# Side-chain swaps in a minibinder against an SRPBCC family protein

The target is an SRPBCC family protein from Leotiomycetes: MTANTQIEIEASPEEVKNVFFDFPNWREIKNDMIKTVARLPGHAEGPIQKGEKLAVNFRGVNSQVTVLENSPSEFKWRGDTLYVMSGEHSFRFEPSKTTPGGTTFYNSEEPFRLSILVMKLLPATTMFNQFCKDFKARVESVKQEGTKF

The starting design is a 92-residue minibinder: DKERIEQLIGAIKYVINVVIDLANELIKQSEKSGNYEKASLLKRVYAKTMKVVARLKRAMKNPKNREKVLLEIVKSLMIIMEELLATIAKFQ

Backbone model:
């Protein structure tokens, strides 16, 4: 079982990623599913690398995830709050084929173990769509501020 | 290690709340529609979940074998969640 959602964002992939990786301001997305994301104290300098652990607050639960992929088009992590919440979460930033100059933002998860049952009991698609909407709103707000007349 | 146990307790509490909130909503809906068989089965799920809450509270007060007890609680929650899903599917 997987949850797959997407949304069109009126900003380039680079602009979308700049907002996404601005973790200190993640709380400005104002999303209830993924409330915060942070690099751990003592992390290596430079870009986030495969294998790096991040602190993520998922609906009020503090957990750690392990980065599986950080490429130009995809950021993927594995959450491994053993025995309860486990899964692979992917964010993709693709140039849009339908929104000129825009991005098709994909938000998806493949759950494992107990998370399979949680995703069956929760309105997971609704929650994932809400993240897409909140993130889109944040990105487009930041872009409008940067293009002030 | 202590941080791992706290994270596990937090995740268990989260799952418990998901189950309780959904069961209560479905009980309310089932009674309104006159589906008392469904409501009765959902009340059984709720009751089992409240026993798990009590077991969790005891585990949080007793550090001896805490991780083992917490893992047993996870297994109990999996069974409860499957019962909830089966009930939902039965009356769909």
């Amino acid at each position: 079982m997987t949850a797959n959602t997407q949304i069109e964002i009126e900003a380039s992939p680079e602009e979308v990623k700049n907002v996404f990786f601005d973790f200190p301001n993640w709380r400005e997305i104002k999303n209830d599913m993924i409330k915060t994301v942070a690099r751990l104290p003592g992390h290596a300098e430079g870009p986030i690398q495969k294998g790096e652990k991040l602190a993520v607050n998922f609906r009020g639960v503090n957990s750690q995830v392990t980065v599986l992929e950080n490429s130009p088009s995809e950021f993927k992590w594995r959450g491994d709050t053993l025995y309860v919440m486990s899964g692979e979460h992917s964010f993709r930033f693709e140039p849009s084929k339908t929104t000129p100059g825009g991005t098709t933002f994909y938000n998806s998860e493949e759950p494992f173990r107990l998370s399979i049952l949680v995703m069956k009991l929760l309105p997971a698609t609704t929650m994932f769509n809400q993240f897409c909407k909140d993130f889109k709103a944040r990105v487009e707000s930041v872009k409008q501020e940067g293009t002030k007349f | 290690d202590k941080e791992r146990i706290e994270q596990l307790i937090g995740a268990i509490k989260y799952v418990i709340n998901v189950v309780i909130d959904l069961a209560n909503e479905l009980i309310k809906q089932s009674e309104k529609s006159g589906n008392y068989e469904k409501a009765s089965l959902l009340k059984r799920v709720y009751a089992k979940t409240m026993k798990v809450v009590a077991r969790l509270k005891r585990a949080m007060k007793n550090p001896k074998n805490r991780e083992k007890v917490l893992l047993e609680i996870v297994k109990s929650l999996m069974i409860i969640m499957e019962e909830l899903l089966a009930t939902i599917a039965k009356f769909q």

The site is largely hydrophobic. The target presents Leu114, Leu117, Val118, Lys120 and Leu121 on a helical stretch, followed by Leu122 in a loop. Alongside lie the strand and loop segments from Phe58 to Ser63 and from Thr81 to Met85.

The binder meets this surface with helix 1, carrying Tyr14, Val18 and Leu22, and helix 3, carrying Val74, Met78, Met81, Glu82, Leu84 and Leu85. Each variant is built from and compared with the reference, the best design up to that point. All structures and binding effects are predicted by computation, not measured in experiments.

## M81H

Replacing the binder's Met81 with histidine gives a variant that ranks lower. The methionine reaches from helix 3 to the target's Leu114, Leu117, Val118 and Leu121, whereas the variant cannot be placed reliably on the target. A rigid, polar ring probably suits this greasy patch poorly. Met81 stays.

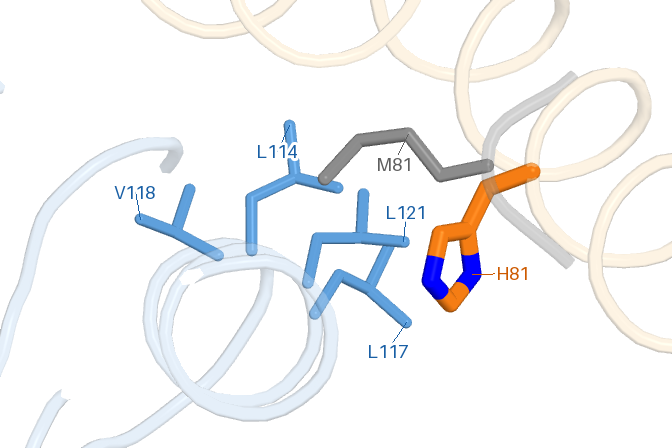
M81H is shown with the old side chain in gray, the new one in orange, and target residues Leu114, Leu117, Val118 and Leu121 in blue. These views use one predicted model apiece and draw its polar contacts as dashes; the text counts only contacts that most of the models share.

## M81L

Leucine at the same position is predicted to be harmless, ranking about level with methionine. It preserves a nonpolar, aliphatic side chain, which may be what the patch needs, although its modelled placement is too uncertain to confirm the same contacts. The starting design remains the reference.

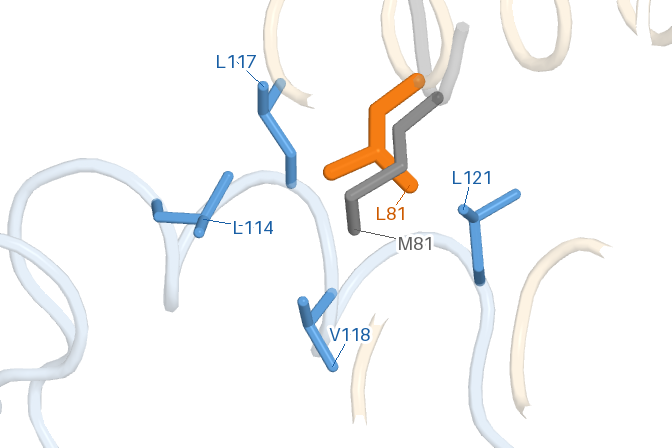
M81L is shown with target residues Leu114, Leu117, Val118 and Leu121.

## V74F

The V74F swap on helix 3 is predicted to be harmful. Valine rests against the target's Val84, but no dependable binding arrangement emerges with phenylalanine. Both residues are hydrophobic, so the ring's size or shape is the likelier problem. The reference keeps valine.

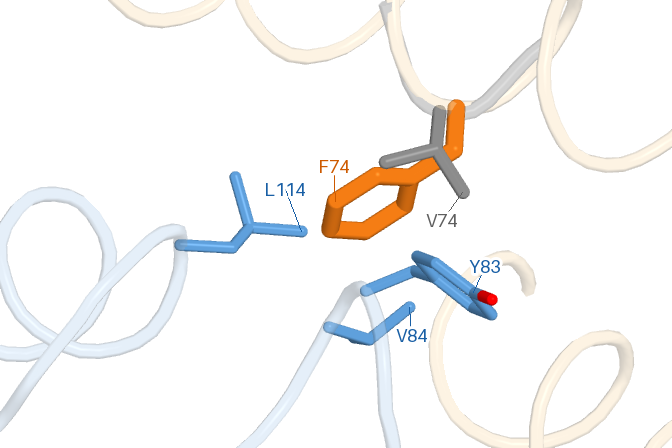
The V74F variant is overlaid on the earlier design's pose, beside target residues Tyr83, Val84 and Leu114.

## E3D and Y14N

Together, E3D and Y14N on helix 1 rank lower. The binder's Glu3 only grazes the target's Gln64, while Tyr14 hydrogen-bonds to the target's Arg59 and lies against Arg59, Val61 and Met85. The variant's contacts are uncertain. Losing the broad aromatic ring is the more plausible cause, though neither swap is tested alone. Both are dropped.

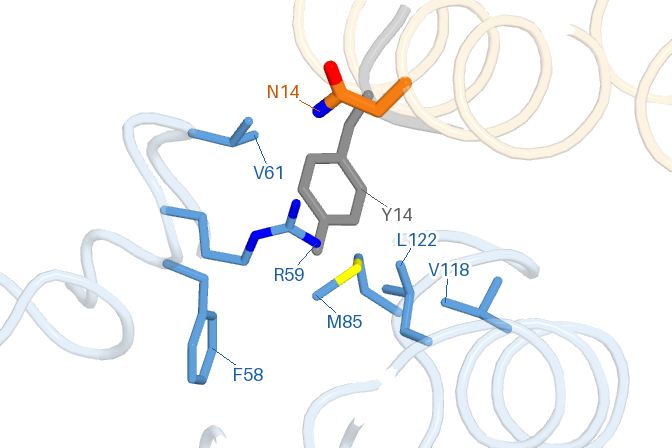
Y14N appears with target residues Phe58, Arg59, Val61, Met85, Val118 and Leu122.

## Q7N and M81F

Combining Q7N with M81F is predicted to be harmful. Gln7 on helix 1 makes only glancing contact with the target's Thr81, and the variant has no well-defined position on the site. Phenylalanine may be too bulky or rigid at position 81, where leucine is tolerated, but Q7N could also contribute. Neither swap is kept.

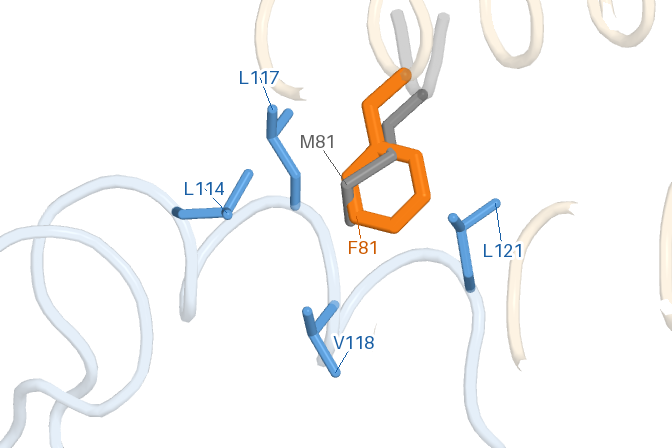
M81F appears with target residues Leu114, Leu117, Val118 and Leu121.

## L8H and E67A

The variant carrying L8H and E67A ranks higher and becomes the reference. On helix 1, Leu8 merely brushes the target's Leu82 and Val84, whereas His8 settles against Thr81 and Leu82. Position 67 on helix 3 has no consistent target contact before or after.

Elsewhere, the binder's Gln7 gains contact with the target's Asn62 and Ser63, and its Val74 with Leu82. The binder may sit better along these strands and loops, but the credit cannot be divided between the swaps.

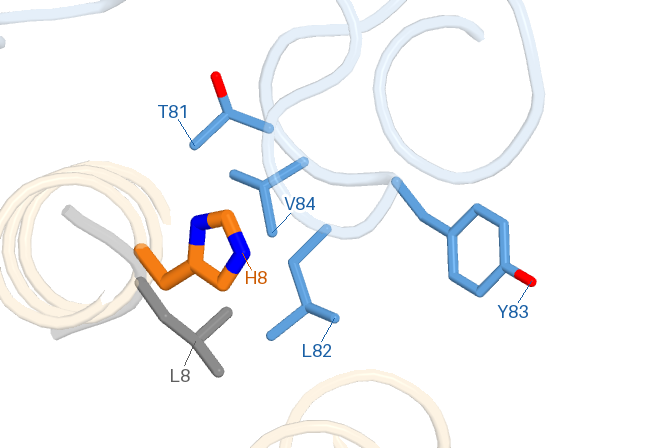
L8H is drawn with target residues Thr81, Leu82, Tyr83 and Val84.

## M78G

Removing a helix 3 side chain with M78G is predicted to be helpful. Met78 leans on the target's Leu114 and Leu117, which glycine scarcely reaches. The binder's Leu71 gains contact with the target's Leu82, while its Val15 loses Leu114. Glycine usually destabilizes helices, so the result suggests that extra room here lets the proteins fit together better. Gly78 joins the reference.

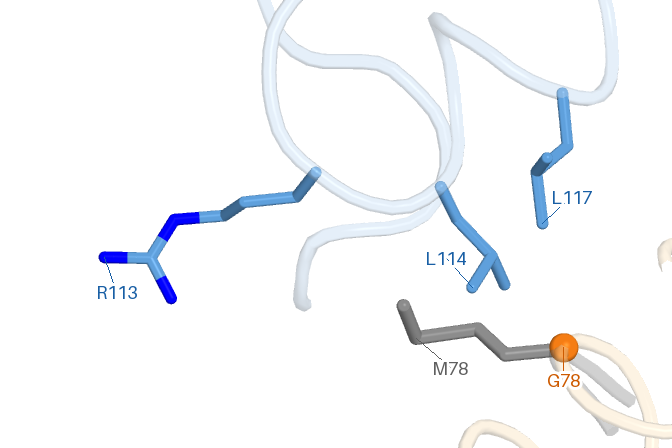
M78G is drawn with target residues Arg113, Leu114 and Leu117.

## G10M and V15Y

With G10M and V15Y on helix 1, the design ranks far lower. Gly10 grazes the target's Val61, and Met10 only skims Gly60 and Val61. Val15 lies against the target's Val84 and Val118; Tyr15 meets Met85, Leu114 and Val118 and hydrogen-bonds to Ser115. Meanwhile, the binder's Val74 loses the target's Leu82.

Added bulk at either position may disturb the fit by more than the new contacts repay. Both swaps are set aside.

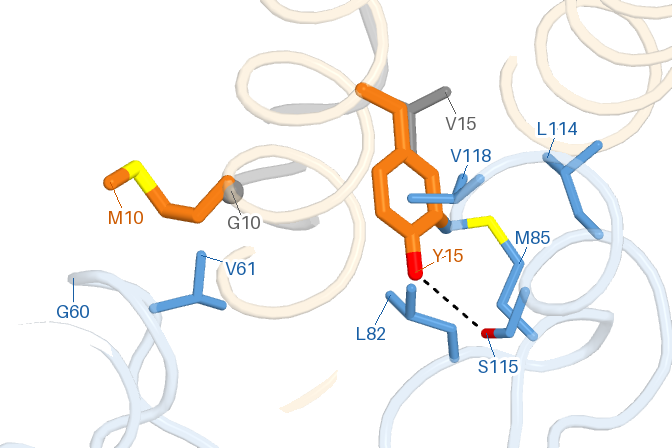
V15Y and G10M are shown with target residues Gly60, Val61, Leu82, Met85, Leu114, Ser115 and Val118.

## L22K

The L22K variant ranks higher and is the new reference. Leu22 on helix 1 presses against the target's Leu121, which lysine touches only lightly. The binder's Val18 picks up Leu121, while His8 loses the target's Thr81 and Met81 loses Leu114. Lysine may suit a partly exposed rim position, but these mixed contact changes do not clearly explain the gain.

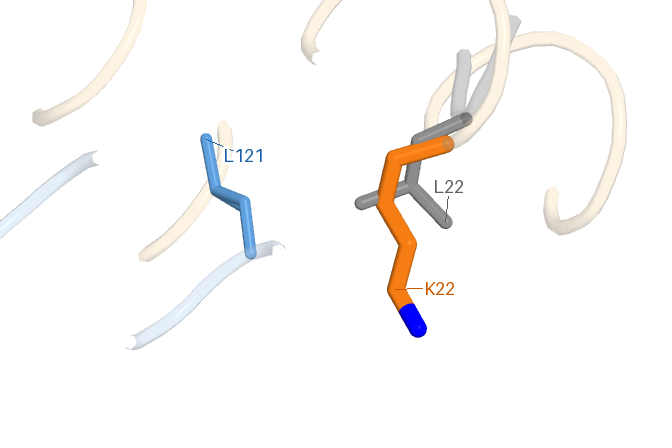
L22K is shown beside the target's Leu121.

## L84E

Glutamate in place of Leu84 is predicted to be very harmful. This helix 3 leucine lies against the target's Leu121, and with glutamate no convincing complex is modelled. The likely cost is trading a hydrophobic contact for a carboxylate that prefers water. Leu84 is retained.

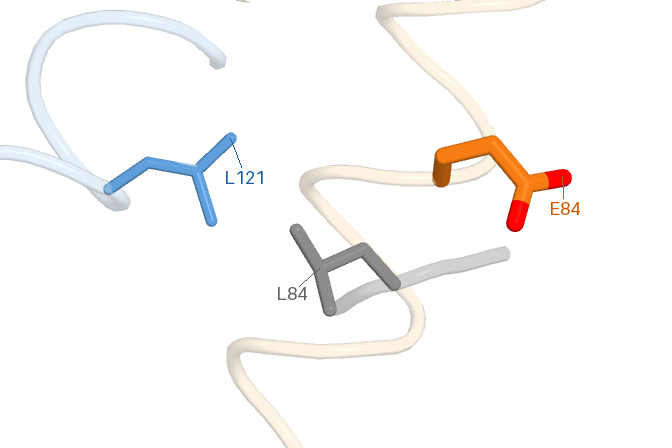
The L84E variant is overlaid on the earlier design's pose, beside the target's Leu121.

## V18A and L85R

Pairing V18A with L85R gives a variant that ranks far lower. The binder's Val18 covers the target's Leu121 and Leu122, and its Leu85 covers Leu117, Lys120 and Leu121. The new interface cannot be resolved. Alanine removes nonpolar surface and arginine adds charge near the target's Lys120, so either could be responsible. The reference is unchanged.

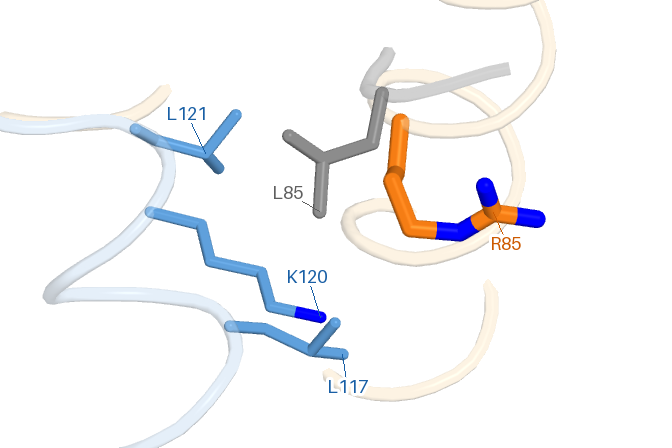
L85R appears with target residues Leu117, Lys120 and Leu121.

## L70F and E82K

On helix 3, L70F and E82K are together predicted to be helpful, and both enter the reference. Leu70 brushes the target's Leu82, while Phe70 makes no lasting target contact. The binder's Lys82 rests on the target's Leu117, as Glu82 does before the swap. Its Tyr14 gains the target's Val118, and its Gln7 loses Ser63.

Lysine's longer hydrocarbon stem may suit Leu117, or phenylalanine may adjust the binder's own packing. This pair cannot distinguish the two explanations.

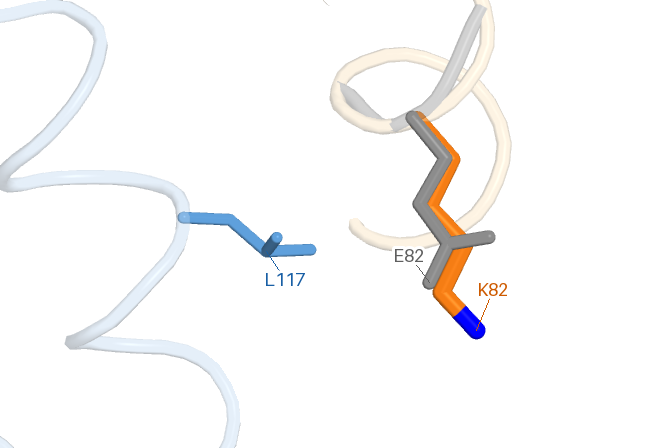
E82K appears beside the target's Leu117.

## G78V

Valine in place of Gly78 ranks far lower. Glycine hardly touches the target's Leu114 and Leu117; valine packs against Leu114, but the binder's Leu71 loses the target's Tyr83. Since methionine also ranks below glycine, a sizeable side chain here probably props helix 3 away from its preferred seat. Gly78 stays.

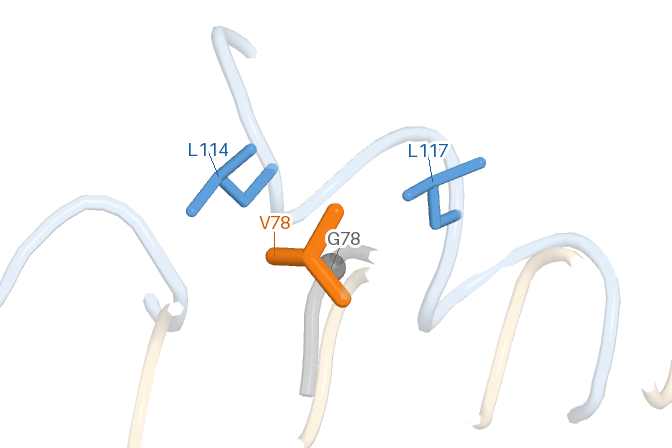
G78V is drawn with target residues Leu114 and Leu117.

## Q7H and V18Y

The helix 1 swaps Q7H and V18Y are jointly predicted to be very harmful. Gln7 skims the target's Val61, Asn62, Ser63 and Thr81, while Val18 nestles among Val118, Leu121 and Leu122. No trustworthy placement is found for the variant. Tyrosine may overfill valine's space, though an effect of His7 cannot be excluded. Neither swap is carried forward.

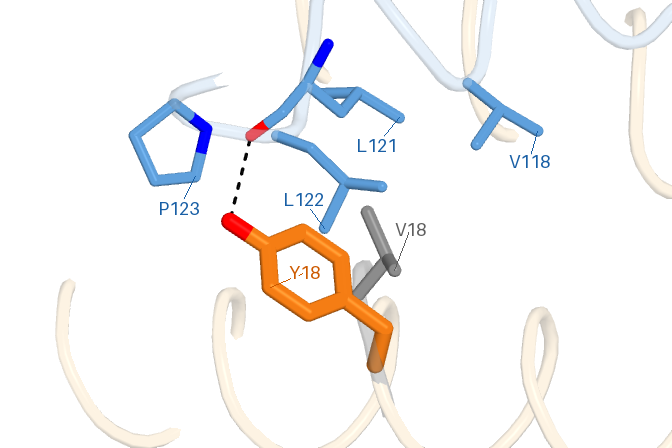
V18Y is drawn with target residues Val118, Leu121, Leu122 and Pro123.

## K22R and M81R

Introducing arginines through K22R and M81R makes the design rank far lower. Lys22 only grazes the target's Leu121, whereas Met81 sits against Leu117, Val118 and Leu121. How the variant would bind is unclear. K22R conserves charge, so the new charge at position 81 is the stronger suspect, though it is not isolated. Both swaps are discarded.

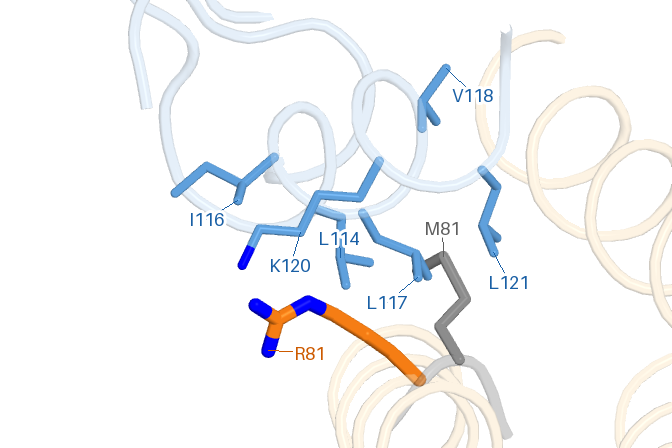
M81R is shown with target residues Leu114, Ile116, Leu117, Val118, Lys120 and Leu121.

## The resulting design and the target's preferences

The best design carries L8H, L22K, E67A, L70F, M78G and E82K. It ranks far higher than the start, and its interface is predicted with confidence.

Its sequence is: DKERIEQHIGAIKYVINVVIDKANELIKQSEKSGNYEKASLLKRVYAKTMKVVARLKRAMKNPKNRAKVFLEIVKSLGIIMKELLATIAKFQ

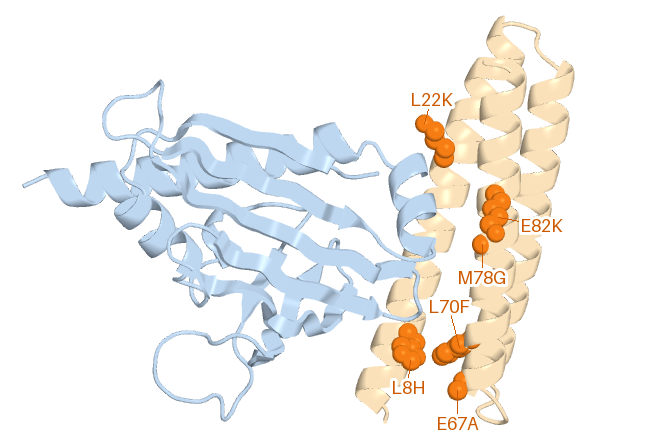
The final complex shows the target in pale blue and the binder in pale orange, with side chains that differ from the start as orange spheres.

The predictions favor an aliphatic cluster of binder residues Val18, Met81, Leu84 and Leu85 around the target's Leu121 and its neighbors, with leucine an acceptable alternative at 81. Beside it, the aromatic Tyr14 spans the target's Arg59, Val61, Met85 and Val118. The binder's His8 and the nonpolar Ala11, Ile12, Val15, Leu71 and Val74 cover the target's segment from Thr81 to Met85.

Among the residues tried, the predictions prefer glycine at binder position 78 and lysine at 22, while His8 and Lys82 are supported only as members of paired swaps. They argue against histidine at 81, glutamate at 84 and added bulk at 74 or 78. With less certainty, because the swaps come in pairs, they also disfavor shrinking Tyr14 or Val18, large rings at 15, 18 or 81, and arginine at 81 or 85. Overall, they favor nonpolar side chains sized to fit the center of the site, with charge left at its edge.